# Fitting an antibody Fv to a plasmid stabilization system protein

The site on this plasmid stabilization system protein poses a problem of mixed chemistry. It is largely helical, with hydrophobic side chains lying among lysines, acids and glutamines. A binder has to cover the greasy parts while giving any polar group it buries a partner to replace water.

Target sequence: MDRYTVNTPQTIFDQIKSIKNYIQDVLLSPDAALKTSQLLLEGIKSLQTFPERGFDADEKVGRQISKQYKTFGIVIANRKYLLFYNINTEDKIVNVTHLLPVKSDYAKLFL

Starting Fv: VH: QVQLVESGAEVKKPGSSVKVSCKASGGTSSYYAISWVRQAPGRGLEWMGRFNLFLDTTNYAQNFPGRVTITADKSTSTVYMELRSLTSDDTAVYYCARQDSITSLSVWGQGTMVTVSS VL: AIRMTQSPSTLSASVGDRVTITCRASQTVGSNLAWYQQKPGKAPKLLIYDASTLQSGVPSRFSGSGSGTEFTLTISSLQPDDFATYYCQQDGLSTPSTFGQGTRLEIK

Here is the predicted structure of the unmutated complex.
């Protein structure tokens, strides 16, 4: 069973914190904020195995997101978020690139 | 309910190494990191490094170049910090501290005094 | 490494005073800023994380504000129990963390 190193940029952790803080401080739901942040981290960790299972994110958004790599996507955190990533199969590295709400106009971010 | 228990005080000679352990108990979450923070007598807090037990990643402070190694044994819920090439400037209390993966250091060990003298 | 500078280094105040401690980062840390209280002989205690979120069990007289490079810790009405040293910390999880040098709060 191949195990990948999941490279997660600081911006992704900052997004998770922002999501957590919104649920905690605006929606006044601290238990839900903690649970959501844990589910997001579980989604990232899940890419350690079989990351090729993801859908074609370039097709989904209608353009090539990365000039060097094909972009994959998975739905995580009770189907509320998308995680975009690419795979370096030679080095066994998954590079997380985006965390996006499923119910957002995320294709516009790539125009 | 989460508790961190560190290994006992140590007296070391210059040039040697020290390895301090930090055992976590009482929690059920695996979504955390352990940082090592030291404090020389009468001085401020100095962050040394972190092991993220959920993501299996490490980060080290730049002011300990090549001298610090942080490892974990998940089967015993124990994190280790090894500091090599000790000098008298390394005399300090060494704390381990737990951070839920996206928060800050909410649980601290009792501290381990390491004394480096000839 | 991101340098964290606290001011003042020492602060004297009376019970009931409003006290403000400042922390400046050498580059943006977003909201990845925590505040700790430490009493002599004890491990630090987390007060504030994510710049402004109060840790469970911490009295509401403590508050944090700021983002980017400038942050403040405020004690709205100083109590005798608040005599301590206070530290800020930047920590983004994927990069090395740093502490400020500390602010010693003396109560008259």
């Amino acid at each position: 069973m191949d195990r990948y190193t999941v490279n997660t940029p600081q911006t992704i952790f900052d997004q998770i914190k922002s999501i957590k803080n919104y649920i905690q401080d605006v929606l006044l739901s601290p238990d839900a904020a903690l649970k959501t942040s844990q589910l997001l981290l579980e989604g990232i960790k899940s890419l350690q195995t079989f990351p090729e299972r993801g859908f074609d994110a370039d097709e989904k958004v209608g353009r090539q997101i990365s000039k060097q790599y094909k972009t994959f996507g998975i739905v995580i955190a009770n189907r509320k978020y998308l995680l975009f990533y690419n795979i370096n199969t030679e080095d066994k590295i998954v590079n997380v690139t985006h965390l996006l709400p499923v119910k957002s106009d995320y294709a516009k971010l790539f125009l | 309910q989460v508790q961190l228990v560190e290994s006992g005080a140590e007296v070391k000679k210059p040039g040697s190494s020290v390895k301090v352990s930090c055992k976590a108990s009482g929690g059920t979450s695996s979504y955390y990191a352990i940082s090592w923070v030291r404090q020389a007598p009468g001085r401020g807090l100095e962050w040394m490094g972190r092991f993220n037990l959920f993501l299996d990643t490490t980060n080290y402070a730049q002011n300990f170049p090549g001298r610090v190694t942080i490892t974990a044994d998940k089967s015993t819920s124990t994190v280790y910090m090894e500091l090599r090439s000790l000098t008298s400037d390394d005399t300090a209390v060494y704390y381990c501290a737990r951070q839920d993966s996206i928060t800050s250091l909410s649980v601290w060990g009792q501290g381990t005094m390491v004394t480096v003298s000839s | 490494a991101i340098r964290m500078t606290q001011s003042p280094s020492t602060l004297s105040a009376s019970v009931g005073d409003r006290v403000t401690i400042t922390c400046r980062a050498s580059q943006t840390v977003g909201s990845n800023l925590a505040w700790y209280q430490q009493k002599p002989g004890k491990a630090p205690k987390l007060l504030i994380y994510d710049a402004s979120t109060l840790q469970s069990g911490v009295p509401s007289r403590f508050s944090g504000s700021g983002s980017g490079t400038e942050f403040t810790l405020t004690i709205s009405s100083l109590q005798p129990d608040d005599f301590a040293t206070y530290y800020c910390q930047q920590d983004g999880l994927s990069t090395p963390s740093t502490f400020g040098q500390g602010t010693r709060l003396e109560i008259k």

All structures here are predictions, and the outcomes are computed from them rather than measured. Numbering runs sequentially along each chain, without an antibody numbering scheme.

At the start, heavy-chain Tyr31, Phe54 and Leu55 together cover target Phe13, Gln38, Leu41, Glu42 and Lys45, while heavy-chain Ile102 lies against target Ile16, Lys17 and Lys20. The light chain supplies mostly polar contacts, to target Gln10, Asp14, Lys17 and Lys20. Each variant is made from, and compared with, the working design, meaning the best one so far.

## Light-chain S94N

S94N scores below the starting design. In CDR-L3, Ser94 hydrogen bonds to both the backbone and side chain of target Gln10 and rests against target Phe13. With asparagine, the complex has no reliable predicted pose, so the new contacts are unknown. The larger amide may not fit where the hydroxyl does, and serine stays.

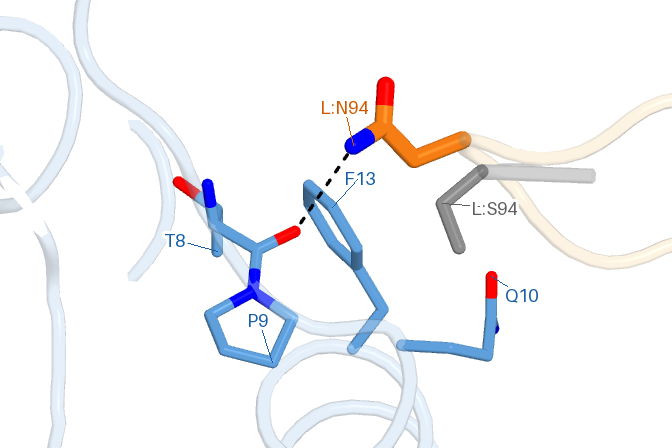
Light-chain S94N, with the old side chain in gray, the new one in orange, and target Thr8, Pro9, Gln10 and Phe13 in blue. Each close-up shows one of several predicted models, with close polar atoms joined by dashes; the description keeps to bonds found in a majority of the models.

## Light-chain N32R

Predicted binding is much stronger with N32R. Asn32, in CDR-L1, hydrogen bonds to target Asp14 and Lys17, whereas arginine forms a salt bridge with Asp14 and lies against target Gln10. The charge pairing plausibly helps, though contacts also move elsewhere: heavy-chain Tyr31 gains target Leu41, heavy-chain Leu55 gains target Ile44 and Lys45, and heavy-chain Ile102 leaves target Ile16 and Lys17. N32R enters the working design.

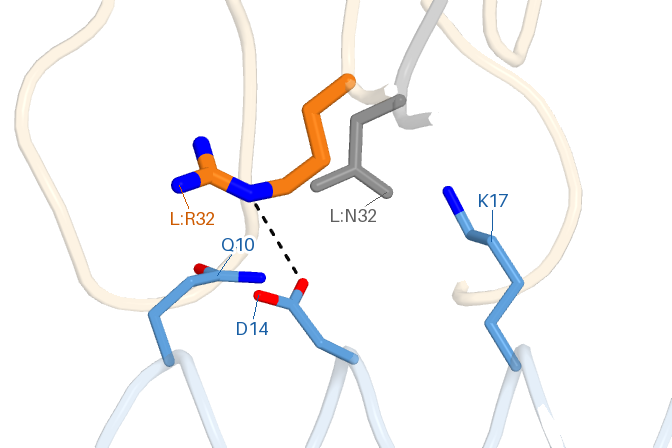
Light-chain N32R with target Gln10, Asp14 and Lys17.

## Light-chain D50E

Computed binding goes down sharply with D50E. Asp50, in CDR-L2, sits against target Lys17 and forms a salt bridge with it. Glutamate keeps the bridge but loses the packing, and heavy-chain Leu55 loses its contacts with target Ile44 and Gln48. Since the charge is unchanged, the extra methylene probably upsets the spacing. Aspartate is retained.

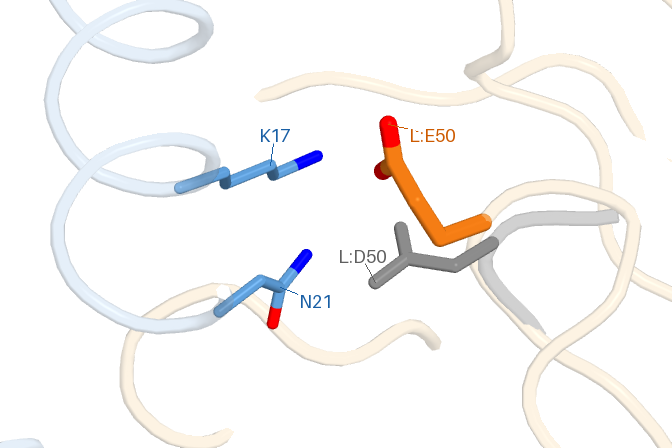
Light-chain D50E with target Lys17 and Asn21.

## Light-chain G92D + S94R

The G92D + S94R variant underperforms in silico by a wide margin. Beforehand, these CDR-L3 residues sit at target Gln10: Gly92 grazes it, while Ser94 hydrogen bonds to its backbone and that of target Thr8. Afterward, no dependable pose emerges. Larger, charged side chains may crowd this close approach, but their effects cannot be separated. Neither is kept.

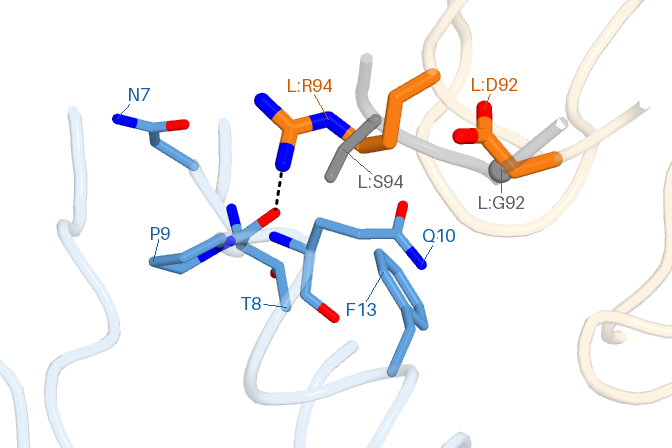
Light-chain G92D + S94R with target Asn7, Thr8, Pro9, Gln10 and Phe13.

## Heavy-chain N52D

N52D is predicted to be strongly deleterious. Asn52, in CDR-H2, only brushes target Phe13, and aspartate makes no consistent target contact. The pose shifts, with heavy-chain Leu55 leaving target Ile44 and light-chain Thr95 leaving target Gln10. Asparagine and aspartate are similar in shape, so a likely cause is the cost of placing a charge beside a hydrophobic surface. The change is dropped.

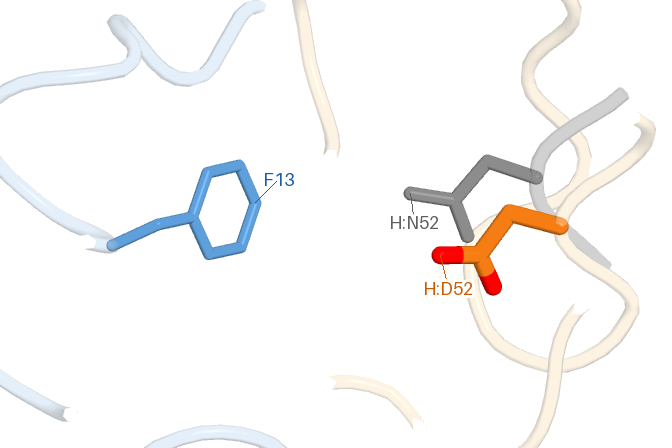
Heavy-chain N52D with target Phe13.

## Heavy-chain S101I

S101I outperforms the working design in silico. Ser101, in CDR-H3, makes only glancing contact with target Lys17 and Leu41, while isoleucine settles against Leu41. The branched hydrocarbon presumably covers nonpolar surface that serine is too small and polar to use. S101I is carried forward alongside light-chain N32R.

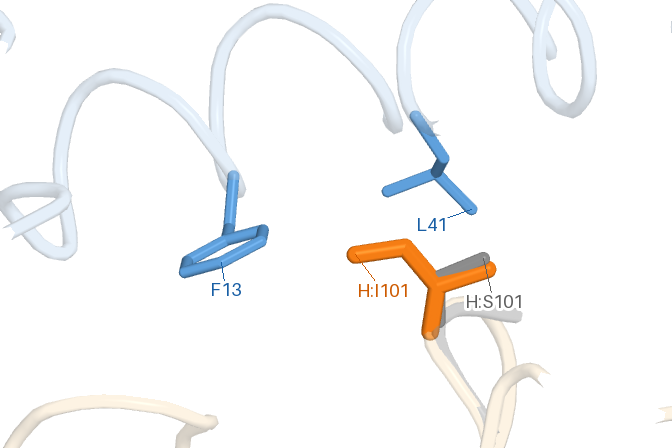
Heavy-chain S101I with target Phe13 and Leu41.

## Light-chain S94L

S94L scores far below the working design, and its pose is too uncertain to interpret. Leucine might seem a good neighbor for target Phe13, but its side chain cannot reproduce serine's hydrogen bonds to the backbone of target Thr8 and Gln10. That loss, along with the added bulk, is a plausible explanation. Serine remains.

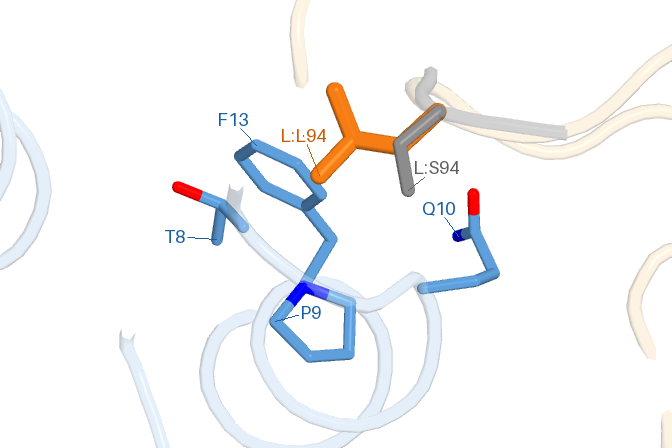
Light-chain S94L laid onto the earlier design's pose, with target Thr8, Pro9, Gln10 and Phe13.

## Light-chain S94Y

With S94Y, predicted binding is much weaker. Tyrosine spreads over target Asn7, Thr8 and Pro9 and keeps a backbone hydrogen bond to Gln10. However, serine's side-chain bonds to the target backbone disappear, as does its contact with target Phe13. A hydroxyl at the far end of a ring apparently cannot replace one close to the main chain, so the variant is set aside.

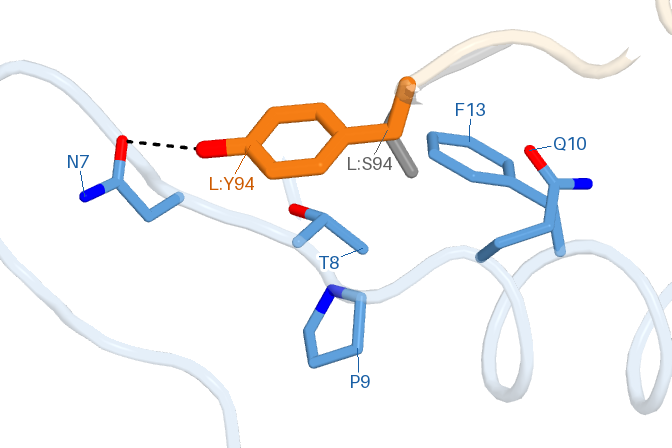
Light-chain S94Y with target Asn7, Thr8, Pro9, Gln10 and Phe13.

## Heavy-chain F54L

Computed binding goes down with F54L. In CDR-H2, Phe54 contacts target Phe13 and Leu41, and its backbone hydrogen bonds to target Lys45. Leucine preserves that bond and the Leu41 contact but leans on Lys45 in place of Phe13. The ring seems to fit this hydrophobic patch better, and it is kept.

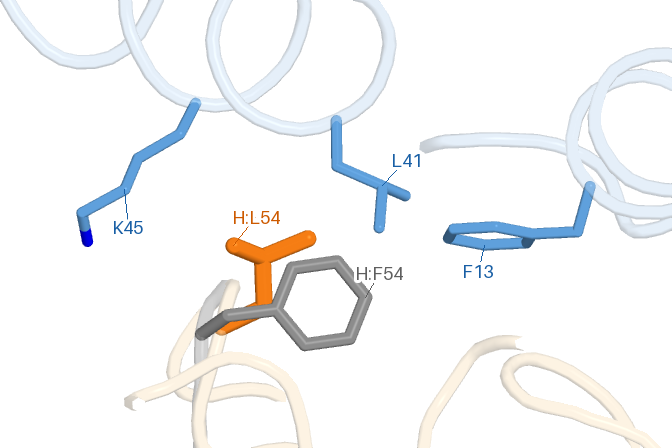
Heavy-chain F54L with target Phe13, Leu41 and Lys45.

## Heavy-chain I102L

I102L is predicted to be roughly neutral. Ile102, in CDR-H3, rests on target Lys20, while leucine rests on target Ile16 and Lys17. Lysine has a long hydrocarbon stem, so this may simply exchange comparable nonpolar contacts. The working design keeps isoleucine.

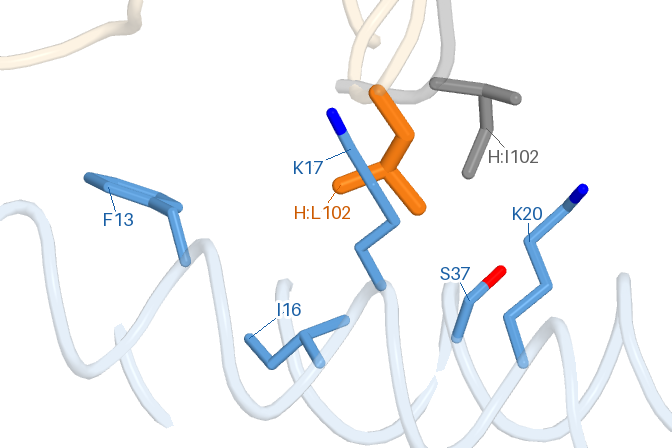
Heavy-chain I102L with target Phe13, Ile16, Lys17, Lys20 and Ser37.

## Light-chain G92E

G92E underperforms heavily in silico. Glutamate lies against target Gln10, which glycine hardly reaches, but its neighbors rearrange. Light-chain Ser94 trades packing against target Phe13 for Gln10, light-chain Thr95 loses Gln10, and heavy-chain Leu55 loses target Ile44. CDR-L3 may need glycine's small size or backbone freedom, or may tolerate an acid poorly here. Glycine stays.

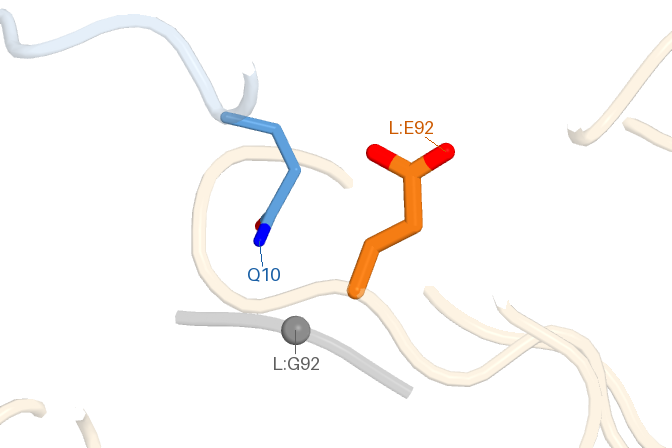
Light-chain G92E with target Gln10.

## Heavy-chain Y31V

Predicted binding is weaker with Y31V. Tyr31, in CDR-H1, covers target Leu41 and Glu42 and hydrogen bonds to the latter, which suits a boundary between nonpolar and charged surface. Valine makes no lasting target contact, probably because it is too short, and is not adopted.

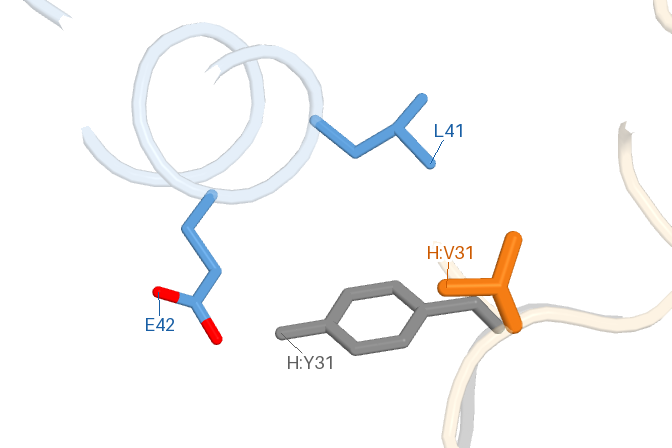
Heavy-chain Y31V with target Leu41 and Glu42.

## Heavy-chain F54Y

F54Y scores far below the working design. Like leucine, tyrosine keeps target Leu41 and the backbone bond to target Lys45 but loses target Phe13. It lies against target Glu42 and Lys45, while heavy-chain Tyr31 loses its packing against Glu42. The hydroxyl may draw the ring toward polar surface at its neighbor's expense. Phenylalanine is retained.

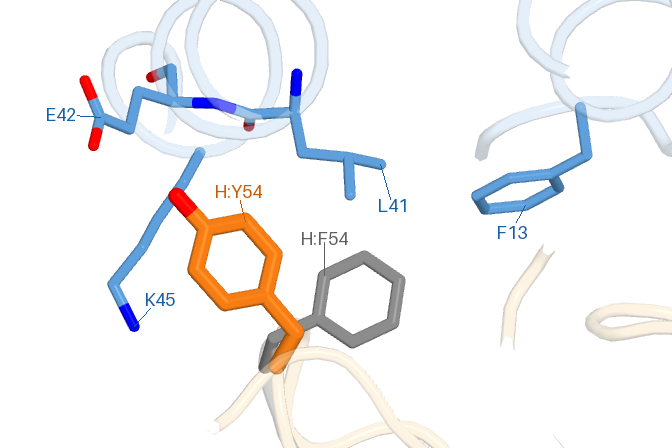
Heavy-chain F54Y with target Phe13, Leu41, Glu42 and Lys45.

## Light-chain R32N + T95F

Computed binding goes up with R32N + T95F. Restoring Asn32 replaces the salt bridge to target Asp14 with a hydrogen bond and gives up arginine's contact with target Gln10. In CDR-L3, Phe95 lies against Gln10 as threonine does, but offers a broader face. Heavy-chain Ser104 gains a hydrogen bond to target Lys17, and light-chain Ser94 shifts its packing from target Phe13 to Pro9 and Gln10.

Given the earlier large gain from N32R, the ring may be compensating for arginine's loss, or the preference at position 32 may depend on its surroundings. This variant isolates neither change, and both are carried forward.

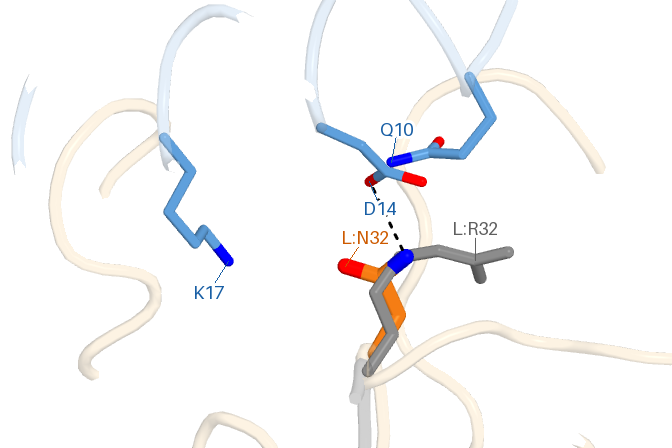
Light-chain R32N with target Gln10, Asp14 and Lys17.

## Heavy-chain A33G + light-chain F95T

Together, heavy-chain A33G + light-chain F95T are predicted to be deleterious. Position 33, in CDR-H1, has no consistent target contact with either residue. Light-chain Thr95 only skims target Gln10, light-chain Ser94 shifts back toward target Phe13, and heavy-chain Ser104 loses its bond to target Lys17. This fits a role for the ring in seating CDR-L3, but glycine could also loosen CDR-H1, so the cause remains open. Neither change is kept.

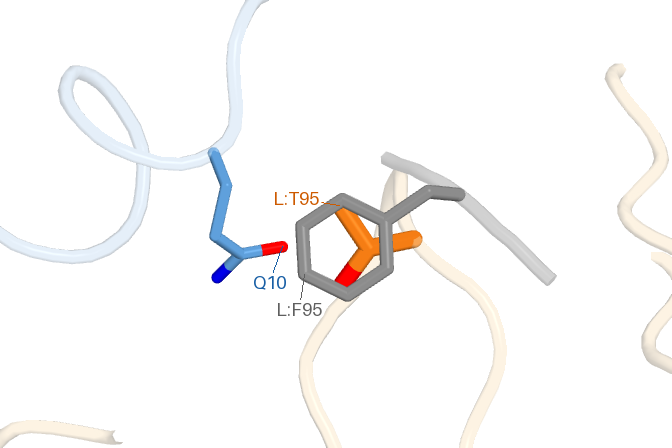
Light-chain F95T with target Gln10.

## The resulting design

The best design overall differs from the start by heavy-chain S101I + light-chain T95F, with light-chain position 32 back to asparagine. Its predicted binding is much stronger than that of the start, and its interface is modelled with confidence.

Final Fv: VH: QVQLVESGAEVKKPGSSVKVSCKASGGTSSYYAISWVRQAPGRGLEWMGRFNLFLDTTNYAQNFPGRVTITADKSTSTVYMELRSLTSDDTAVYYCARQDIITSLSVWGQGTMVTVSS VL: AIRMTQSPSTLSASVGDRVTITCRASQTVGSNLAWYQQKPGKAPKLLIYDASTLQSGVPSRFSGSGSGTEFTLTISSLQPDDFATYYCQQDGLSFPSTFGQGTRLEIK

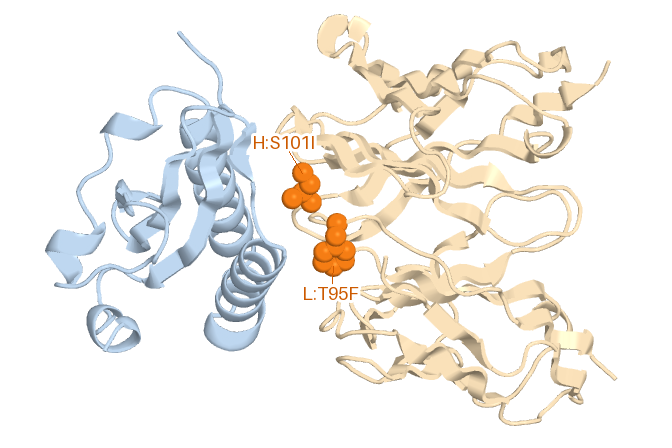
The final complex, with the target in pale blue, the binder in pale orange, and heavy-chain Ile101 and light-chain Phe95 as orange spheres.

## What this target wants from a binder

The predictions favor hydrophobic cover over target Phe13 and Leu41, supplied by heavy-chain Phe54, Leu55 and Ile101, with heavy-chain Tyr31 bridging to target Glu42. Heavy-chain position 102 accepts isoleucine or leucine, and its contacts vary, ending on target Leu34, Ser37, Gln38 and Leu41.

Around that patch, they favor polar partners of the proper reach: light-chain Ser94 for the backbone of target Thr8 and Gln10, and light-chain Asp50 for target Lys17. Target Asp14 pairs with light-chain Arg32 or, in the best combination, with Asn32 while light-chain Phe95 covers target Gln10. Heavy-chain Asp56 adds modelled salt bridges to target Arg3 and Lys45, though no variant tests them.

On the light chain, the predictions argue against larger residues at 94, an acid replacing Gly92 and a longer acid at 50. On the heavy chain, they argue against a negative charge at 52, a short aliphatic residue at 31, and leucine or tyrosine at 54. Even changes that look conservative deserve caution here, since one added methylene or hydroxyl can sharply weaken predicted binding.